The surface that this minibinder covers on its target, a PqqD family protein from Ignavibacteriales, runs from a greasy helix and a lysine-rich loop, across a strand, to a patch between further helices. Two binder helices and the loop joining them lie against it. Structures and binding effects alike are inferred here by computation, not observed in experiments.

Target: MAKKEKPVLNYLELTPVYIVDFIDEGGMVTVLEPKFKKEWLKKLLKPVMKHENLKVRLDEIGSATWRLINGERKVQDIVNELVRIFGEKIDPADLRTTKFLTGLMHHDYITFKELTKERKY

Starting design: QSLLEEFLEELFRLLGHRGPWFEPEDEEELEEKYEEAYELSKKFSEEYGELDISDPEKFSELMDKVYYLRQKNQ

Here is the predicted structure of the unmutated complex.
Amino acid sequence: MAKKEKPVLNYLELTPVYIVDFIDEGGMVTVLEPKFKKEWLKKLLKPVMKHENLKVRLDEIGSATWRLINGERKVQDIVNELVRIFGEKIDPADLRTTKFLTGLMHHDYITFKELTKERKY
Amino acid sequence: QSLLEEFLEELFRLLGHRGPWFEPEDEEELEEKYEEAYELSKKFSEEYGELDISDPEKFSELMDKVYYLRQKNQ
């Protein structure tokens, strides 16, 4: 089988989507992160847990960024909108926004549509 | 990966840091997290006997060590 070369995706061209629940109250976002991801742990610890989800609050900039994720905006579009809202507060905006989104992906709060569309699935 | 390592990994995620554009946790939130982490570890120890949690300070040192090692291994 000849190995196909995959195109190198530009991060700014990726489209983020939520993969967790959240609460939006007046533009301030609280992410509902599952405390335990492994089912055997959830079953073991359920009797002593107060709540199954950890409430992770985003600040003003994080909340605005989160709310721009609509399954259609690319990262570049999100950066452009944040620059309109916050200006120099987020300079360098490309870097800070992509680091934040990468952190969200690391915590399993988001994924990117282009990554879930790989042809082999 | 052992059951203890899986438990500690998930517990560490519960206690994990907050980065830029996240609201910082206050002292009460941090205290509640550590108290819950201790109660969860107590339950794990009752079922599997793999943790020495008779001394809460020793448990806290263990969690700091796990956190440090995970940061170095990323």
């Amino acid at each position: 089988m000849a190995k196909k070369e995959k195109p190198v995706l530009n991060y700014l061209e990726l489209t983020p989507v939520y993969i967790v629940d959240f609460i939006d109250e007046g533009g301030m976002v609280t992410v509902l992160e599952p405390k335990f991801k492994k089912e055997w742990l959830k079953k073991l610890l359920k009797p002593v847990m107060k709540h199954e989800n950890l409430k992770v609050r985003l600040d003003e900039i994080g909340s605005a960024t989160w709310r721009l994720i609509n399954g259609e905006r690319k990262v570049q579009d999100i950066v452009n909108e944040l620059v309109r809202i916050f200006g120099e507060k987020i300079d360098p905006a490309d870097l800070r926004t992509t680091k934040f989104l990468t952190g969200l992906m690391h915590h399993d709060y988001i994924t990117f549509k282009e990554l879930t569309k790989e042809r082999k699935y | 990966q052992s059951l203890l390592e899986e438990f500690l990994e998930e517990l560490f995620r519960l206690l994990g840091h907050r980065g830029p554009w996240f609201e910082p946790e206050d002292e009460e939130e941090l205290e509640e997290k550590y108290e819950e982490a201790y109660e969860l570890s107590k339950k794990f120890s009752e079922e599997y006997g793999e943790l020495d949690i008779s001394d809460p300070e020793k448990f806290s040192e263990l969690m700091d060590k796990v956190y440090y090692l995970r940061q170095k291994n990323q």

Each variant is compared with the reference, the best design up to that point.

What happens with W21→R and P24→E in the binder's loop?

Prediction: Affinity decreases sharply, and the variant finds no reliable placement on the target. In the reference, W21 lies against target I61, G62, I90, R96, T97 and F100 and shares a backbone hydrogen bond with D59, while P24 only grazes R57. Arginine probably suits that largely nonpolar pocket poorly, although losing the stiff proline may also matter.

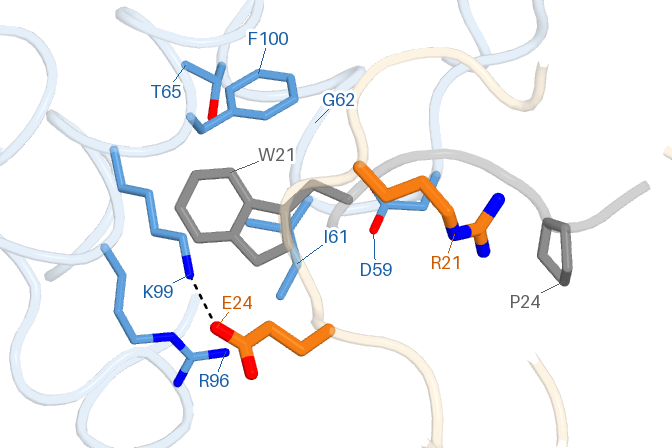
W21→R and P24→E near target D59, I61, R96 and F100, with old side chains gray, new ones orange and target residues blue. Only one of the repeated predictions is pictured each time, with dashes for its possible hydrogen bonds; a bond that most other predictions lack is treated as absent in the text.

How does the binder fare with L3→F, E10→A, F22→Y and E23→I?

Prediction: Computed binding stays about level. F3 meets target W40 as leucine did. A10 keeps target F36 but gives up K37, K38 and L41, including glutamate's hydrogen bonds, and Y22 loses target L104 and Y109. I23 preserves the backbone hydrogen bond with target R57 and adds L58, so small gains may offset the losses.

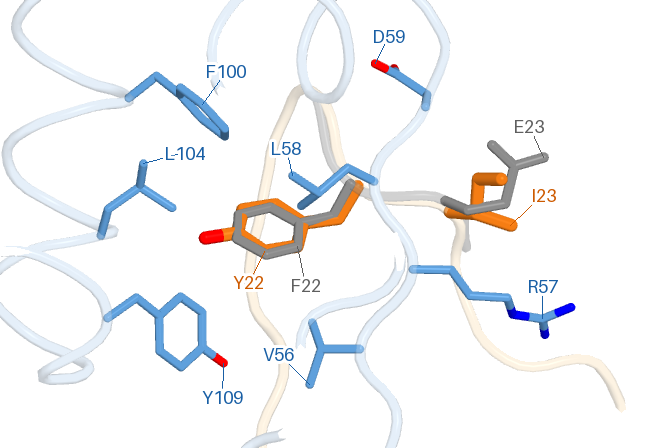
F22→Y and E23→I beside target V56, R57, L58 and F100.

What do K33→Q and E47→Y do in the second helix?

Prediction: Affinity is essentially unchanged. Q33 lets go of target L54, Y47 rests on target L44 just as glutamate did, and binder F44 picks up target L41. The larger ring at 47 finds no new partner, which may be why it adds nothing evident.

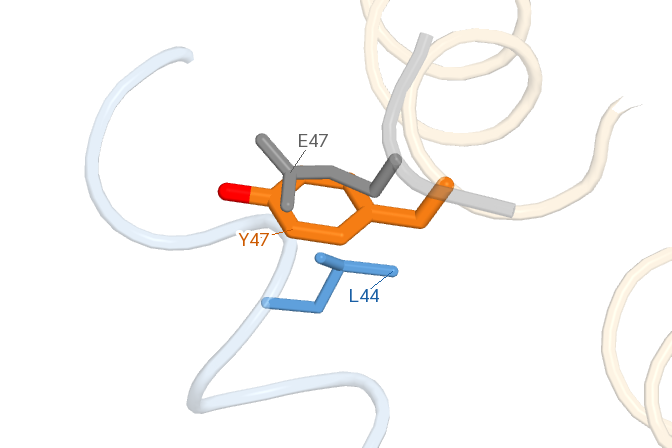
E47→Y next to target L44.

What about E29→Q with E36→D?

Prediction: There is no appreciable gain or loss. Q29 trades a salt bridge with target R57 for hydrogen bonds to R57 and the K55 backbone. The shorter D36 keeps its salt bridge with target K35 but no longer lies along it. Binder E6 and F7 also lose packing on target W40 and L45, respectively. The polar pairings seem to allow some rearrangement.

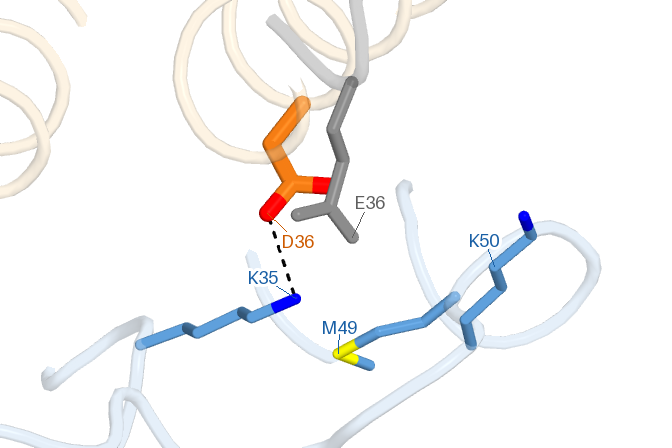
E36→D with target K35, M49 and K50.

Does pairing L14→F with E29→G make a difference?

Prediction: Computed binding hardly moves. F14 holds target K35 but loses L54, G29 has no lasting contact, and binder R18 leaves target V56. The salt bridge from position 29 to target R57 therefore looks dispensable.

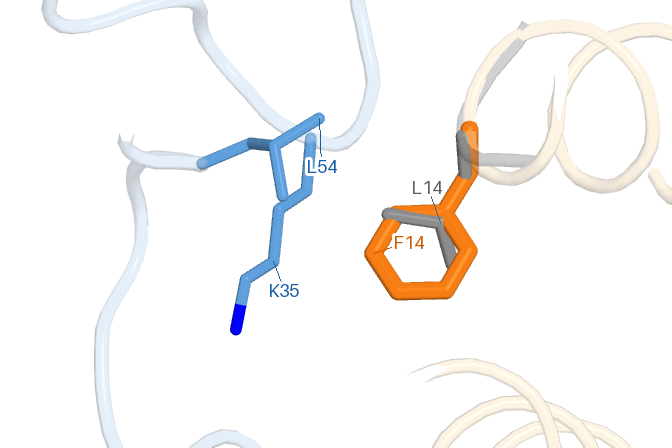
L14→F beside target K35 and L54.

What follows from P20→Y and K43→Y?

Prediction: The pair is predicted to boost binding, and both replacements enter the reference. In the loop, P20 only brushed target F100, whereas Y20 lies against R96, K99 and F100. In the second helix, Y43 covers the same target L44, L45 and V48 as lysine, and binder F44 gains target L44. An aromatic ring plausibly suits this greasy patch better than a charged chain, but the variant cannot apportion the credit.

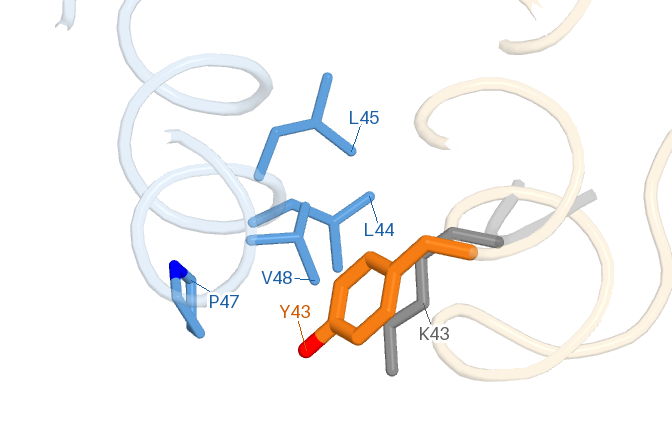
K43→Y against target L44, L45, P47 and V48.

How do L14→A and E23→P affect the complex?

Prediction: They are predicted to destabilize it severely, leaving no trustworthy bound arrangement. In the reference, L14 touches target K35 and L54, and E23 pairs its backbone with target R57. Proline lacks the amide hydrogen that such pairing can require, and alanine fills less space than leucine. Either could be responsible.

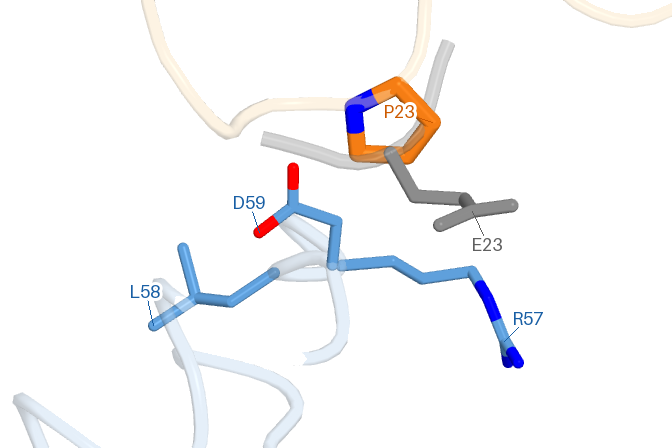
E23→P alongside target R57, L58 and D59.

What is the effect of Y20→W and W21→L?

Prediction: The result is a large predicted loss, with no dependable binding position. Y20 lay on target R96, K99 and F100, and W21 filled the neighboring pocket by I61 and I90. Leucine is nonpolar but may be too small for that space. Both variants lacking W21 fare badly, though each carries a second replacement.

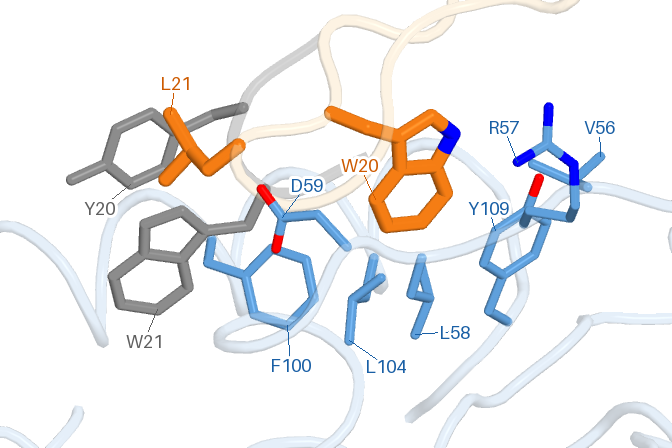
Y20→W and W21→L, overlaid on the earlier design's pose, near target L58, D59, F100 and L104.

How does the combination P24→L, E36→R, F44→I and Y48→F perform?

Prediction: Computed binding goes down steeply, and the docking becomes uncertain. In the reference, the P24 backbone hydrogen-bonds to target R57, E36 pairs with target K35, and F44 and Y48 cover target W40 and L44, with F44 also reaching L41. Arginine would face a like charge and isoleucine would cover less surface, but no single cause can be picked out.

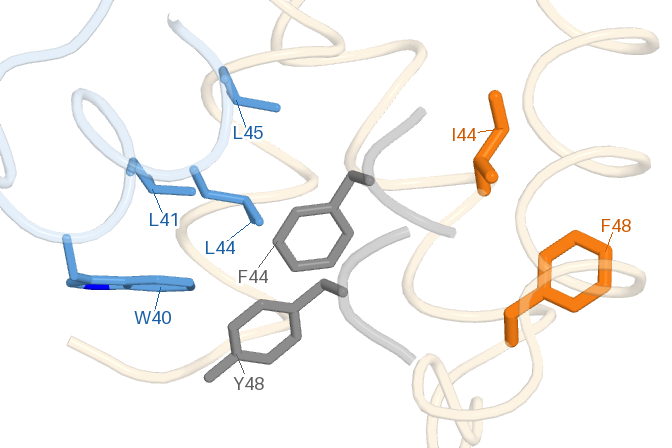
F44→I and Y48→F, superimposed on the earlier design's pose, with target W40, L41, L44 and L45.

What comes of E10→M and Y43→F?

Prediction: Affinity decreases greatly. M10 touches target K35 and F36 but loses L41 and glutamate's hydrogen bonds to the K37 and K38 backbone. F43 loses target L44. Nearby, binder E6 swaps its hydrogen bond to target W40 for a salt bridge with K38, while F7 leaves target L41 and R13 leaves target K37. Since the variant with A10 held level, the missing glutamate bonds alone are an unlikely explanation. Methionine's bulk or the lost tyrosine hydroxyl may contribute.

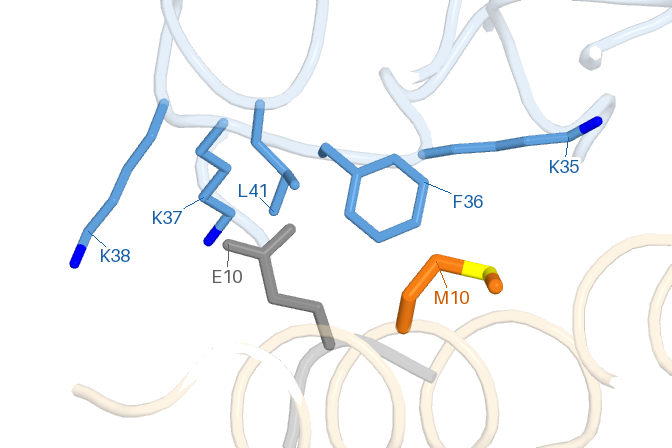
E10→M by target K35, F36, K37, K38 and L41.

Where do L14→I and L40→F lead?

Prediction: Computed binding goes up, and this variant becomes the reference. I14 keeps target K35 and L54 and adds F36. In the second helix, F40 keeps target F36 and L45 and extends to V48 and M49. Together they probably fill the nonpolar space around target F36 more completely.

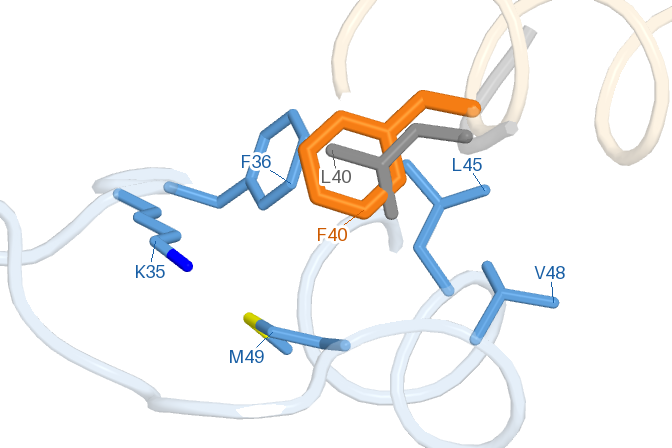
L40→F among target F36, L45, V48 and M49.

What changes with Y20→N and E23→I?

Prediction: Affinity remains much the same. N20 gives up tyrosine's packing on target R96 and K99 and its hydrogen bond to the R96 backbone. I23 retains backbone pairing with target R57 and adds L58 and D59, while binder R18 and P24 lose hydrogen bonds to target H107 and R57. Either the ring at 20 matters little or isoleucine compensates.

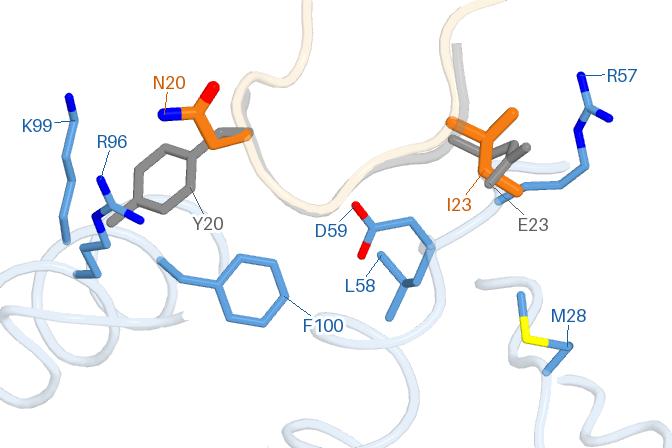
Y20→N and E23→I near target R57, L58, R96 and K99.

What is the outcome of L3→P, Y20→G, E31→K and Y48→M?

Prediction: This set is predicted to stabilize the complex, and all of it is carried forward. P3 still touches target W40, G20 merely skims target D59, position 31 stays off the interface, and M48 contacts target L44 in place of W40. Elsewhere, binder F7 gains target F36, E23 gains L58 and F40 gains K35, while F40 loses target L45, Y43 loses L44 and R18 loses its hydrogen bond to H107. These contacts do not clearly explain the gain, but a ring at 20 appears unnecessary.

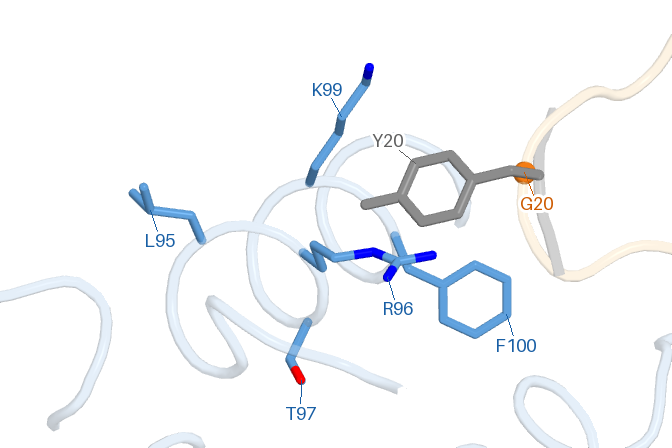
Y20→G near target R96, T97, K99 and F100.

How does E10→D behave alongside E25→L?

Prediction: Computed binding holds roughly steady. The shorter D10 keeps target F36 and the hydrogen bond to the K37 backbone, but loses the bond to K38 and packing on K37 and L41. Loop position 25 scarcely reaches target R57 with either side chain, and binder E23 loses target L58. A reduced grip at 10 seems tolerable here.

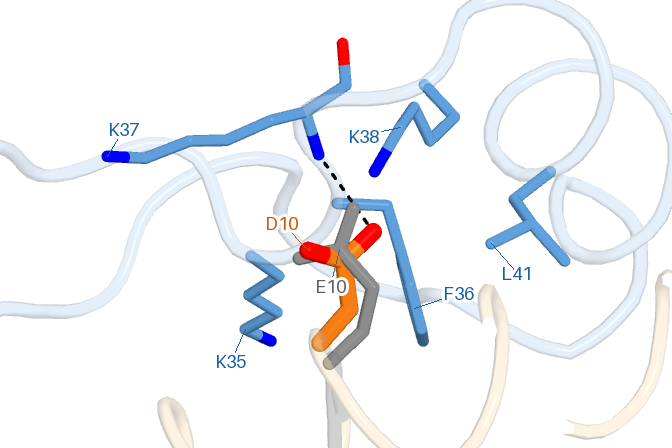
E10→D beside target F36, K37, K38 and L41.

And E10→D alongside G16→V?

Prediction: This pairing is predicted to diminish binding drastically, with no convincing bound structure. E10 held the target's F36–K38 loop, while G16 had no lasting contact. Because D10 was tolerated with L25, suspicion falls on valine, which may resist a backbone turn that glycine allows, though it is not tested alone.

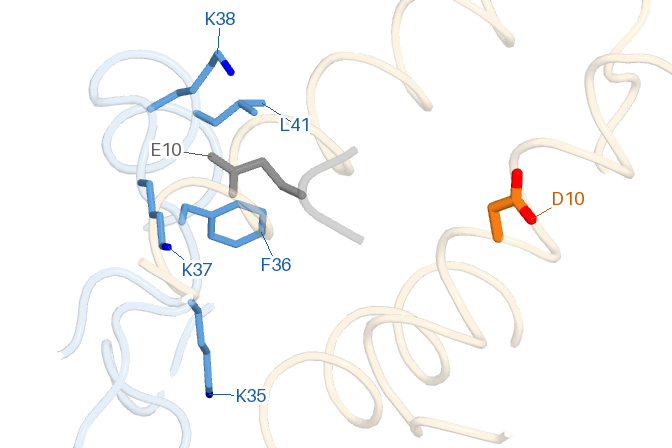
E10→D, placed on the earlier design's pose, with target F36, K37 and K38.

What about E10→D with L69→E?

Prediction: A heavy predicted loss results, and the binder's position is unresolved. E10 again gives way at the target's K37 and K38 backbone, but L69, in the third helix, had no regular target contact. A charge there might disturb the binder's own packing, perhaps compounding the shorter reach of D10.

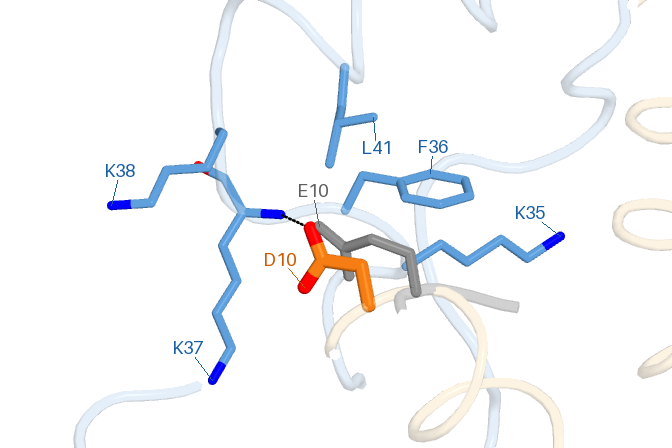
E10→D near target K35, F36, K37 and K38.

The best design overall carries L3→P, L14→I, P20→G, E31→K, L40→F, K43→Y and Y48→M. Its predicted binding is far better than that of the starting design, and its interface is modelled with confidence.

Final design: QSPLEEFLEELFRILGHRGGWFEPEDEEELKEKYEEAYEFSKYFSEEMGELDISDPEKFSELMDKVYYLRQKNQ

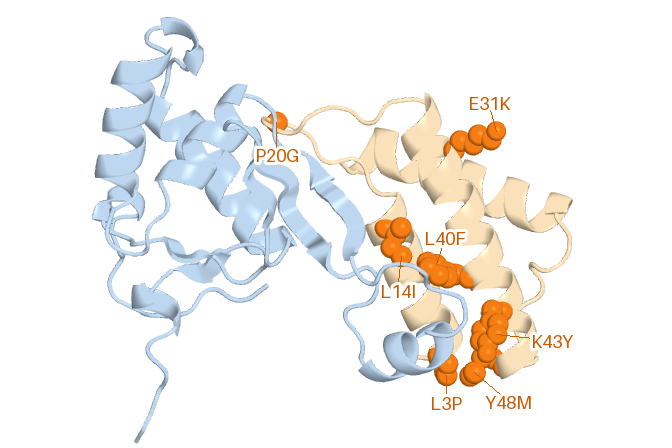
The whole final complex, with the target pale blue, the binder pale orange and side chains that differ from the start as orange spheres.

For this target, the predictions favor a binder loop with tryptophan at 21, set among target I61, I90 and F100, an aromatic residue at 22, and a backbone at 23 free to pair with target R57. On the helices, they favor nonpolar and aromatic cover from binder F7, I14, F40, Y43 and F44 over target F36, W40, L41, L45, V48 and M49. Glutamate at binder 10 suits the backbone of target K37 and K38, and an acid at binder 36 complements target K35. Binder positions 20, 29, 33 and 47 appear more forgiving.

The predictions argue against arginine or leucine at binder 21, proline at 23, methionine at 10, valine at 16, arginine at 36 and glutamate at 69. Each appears only alongside other replacements, so these are cautions rather than isolated effects.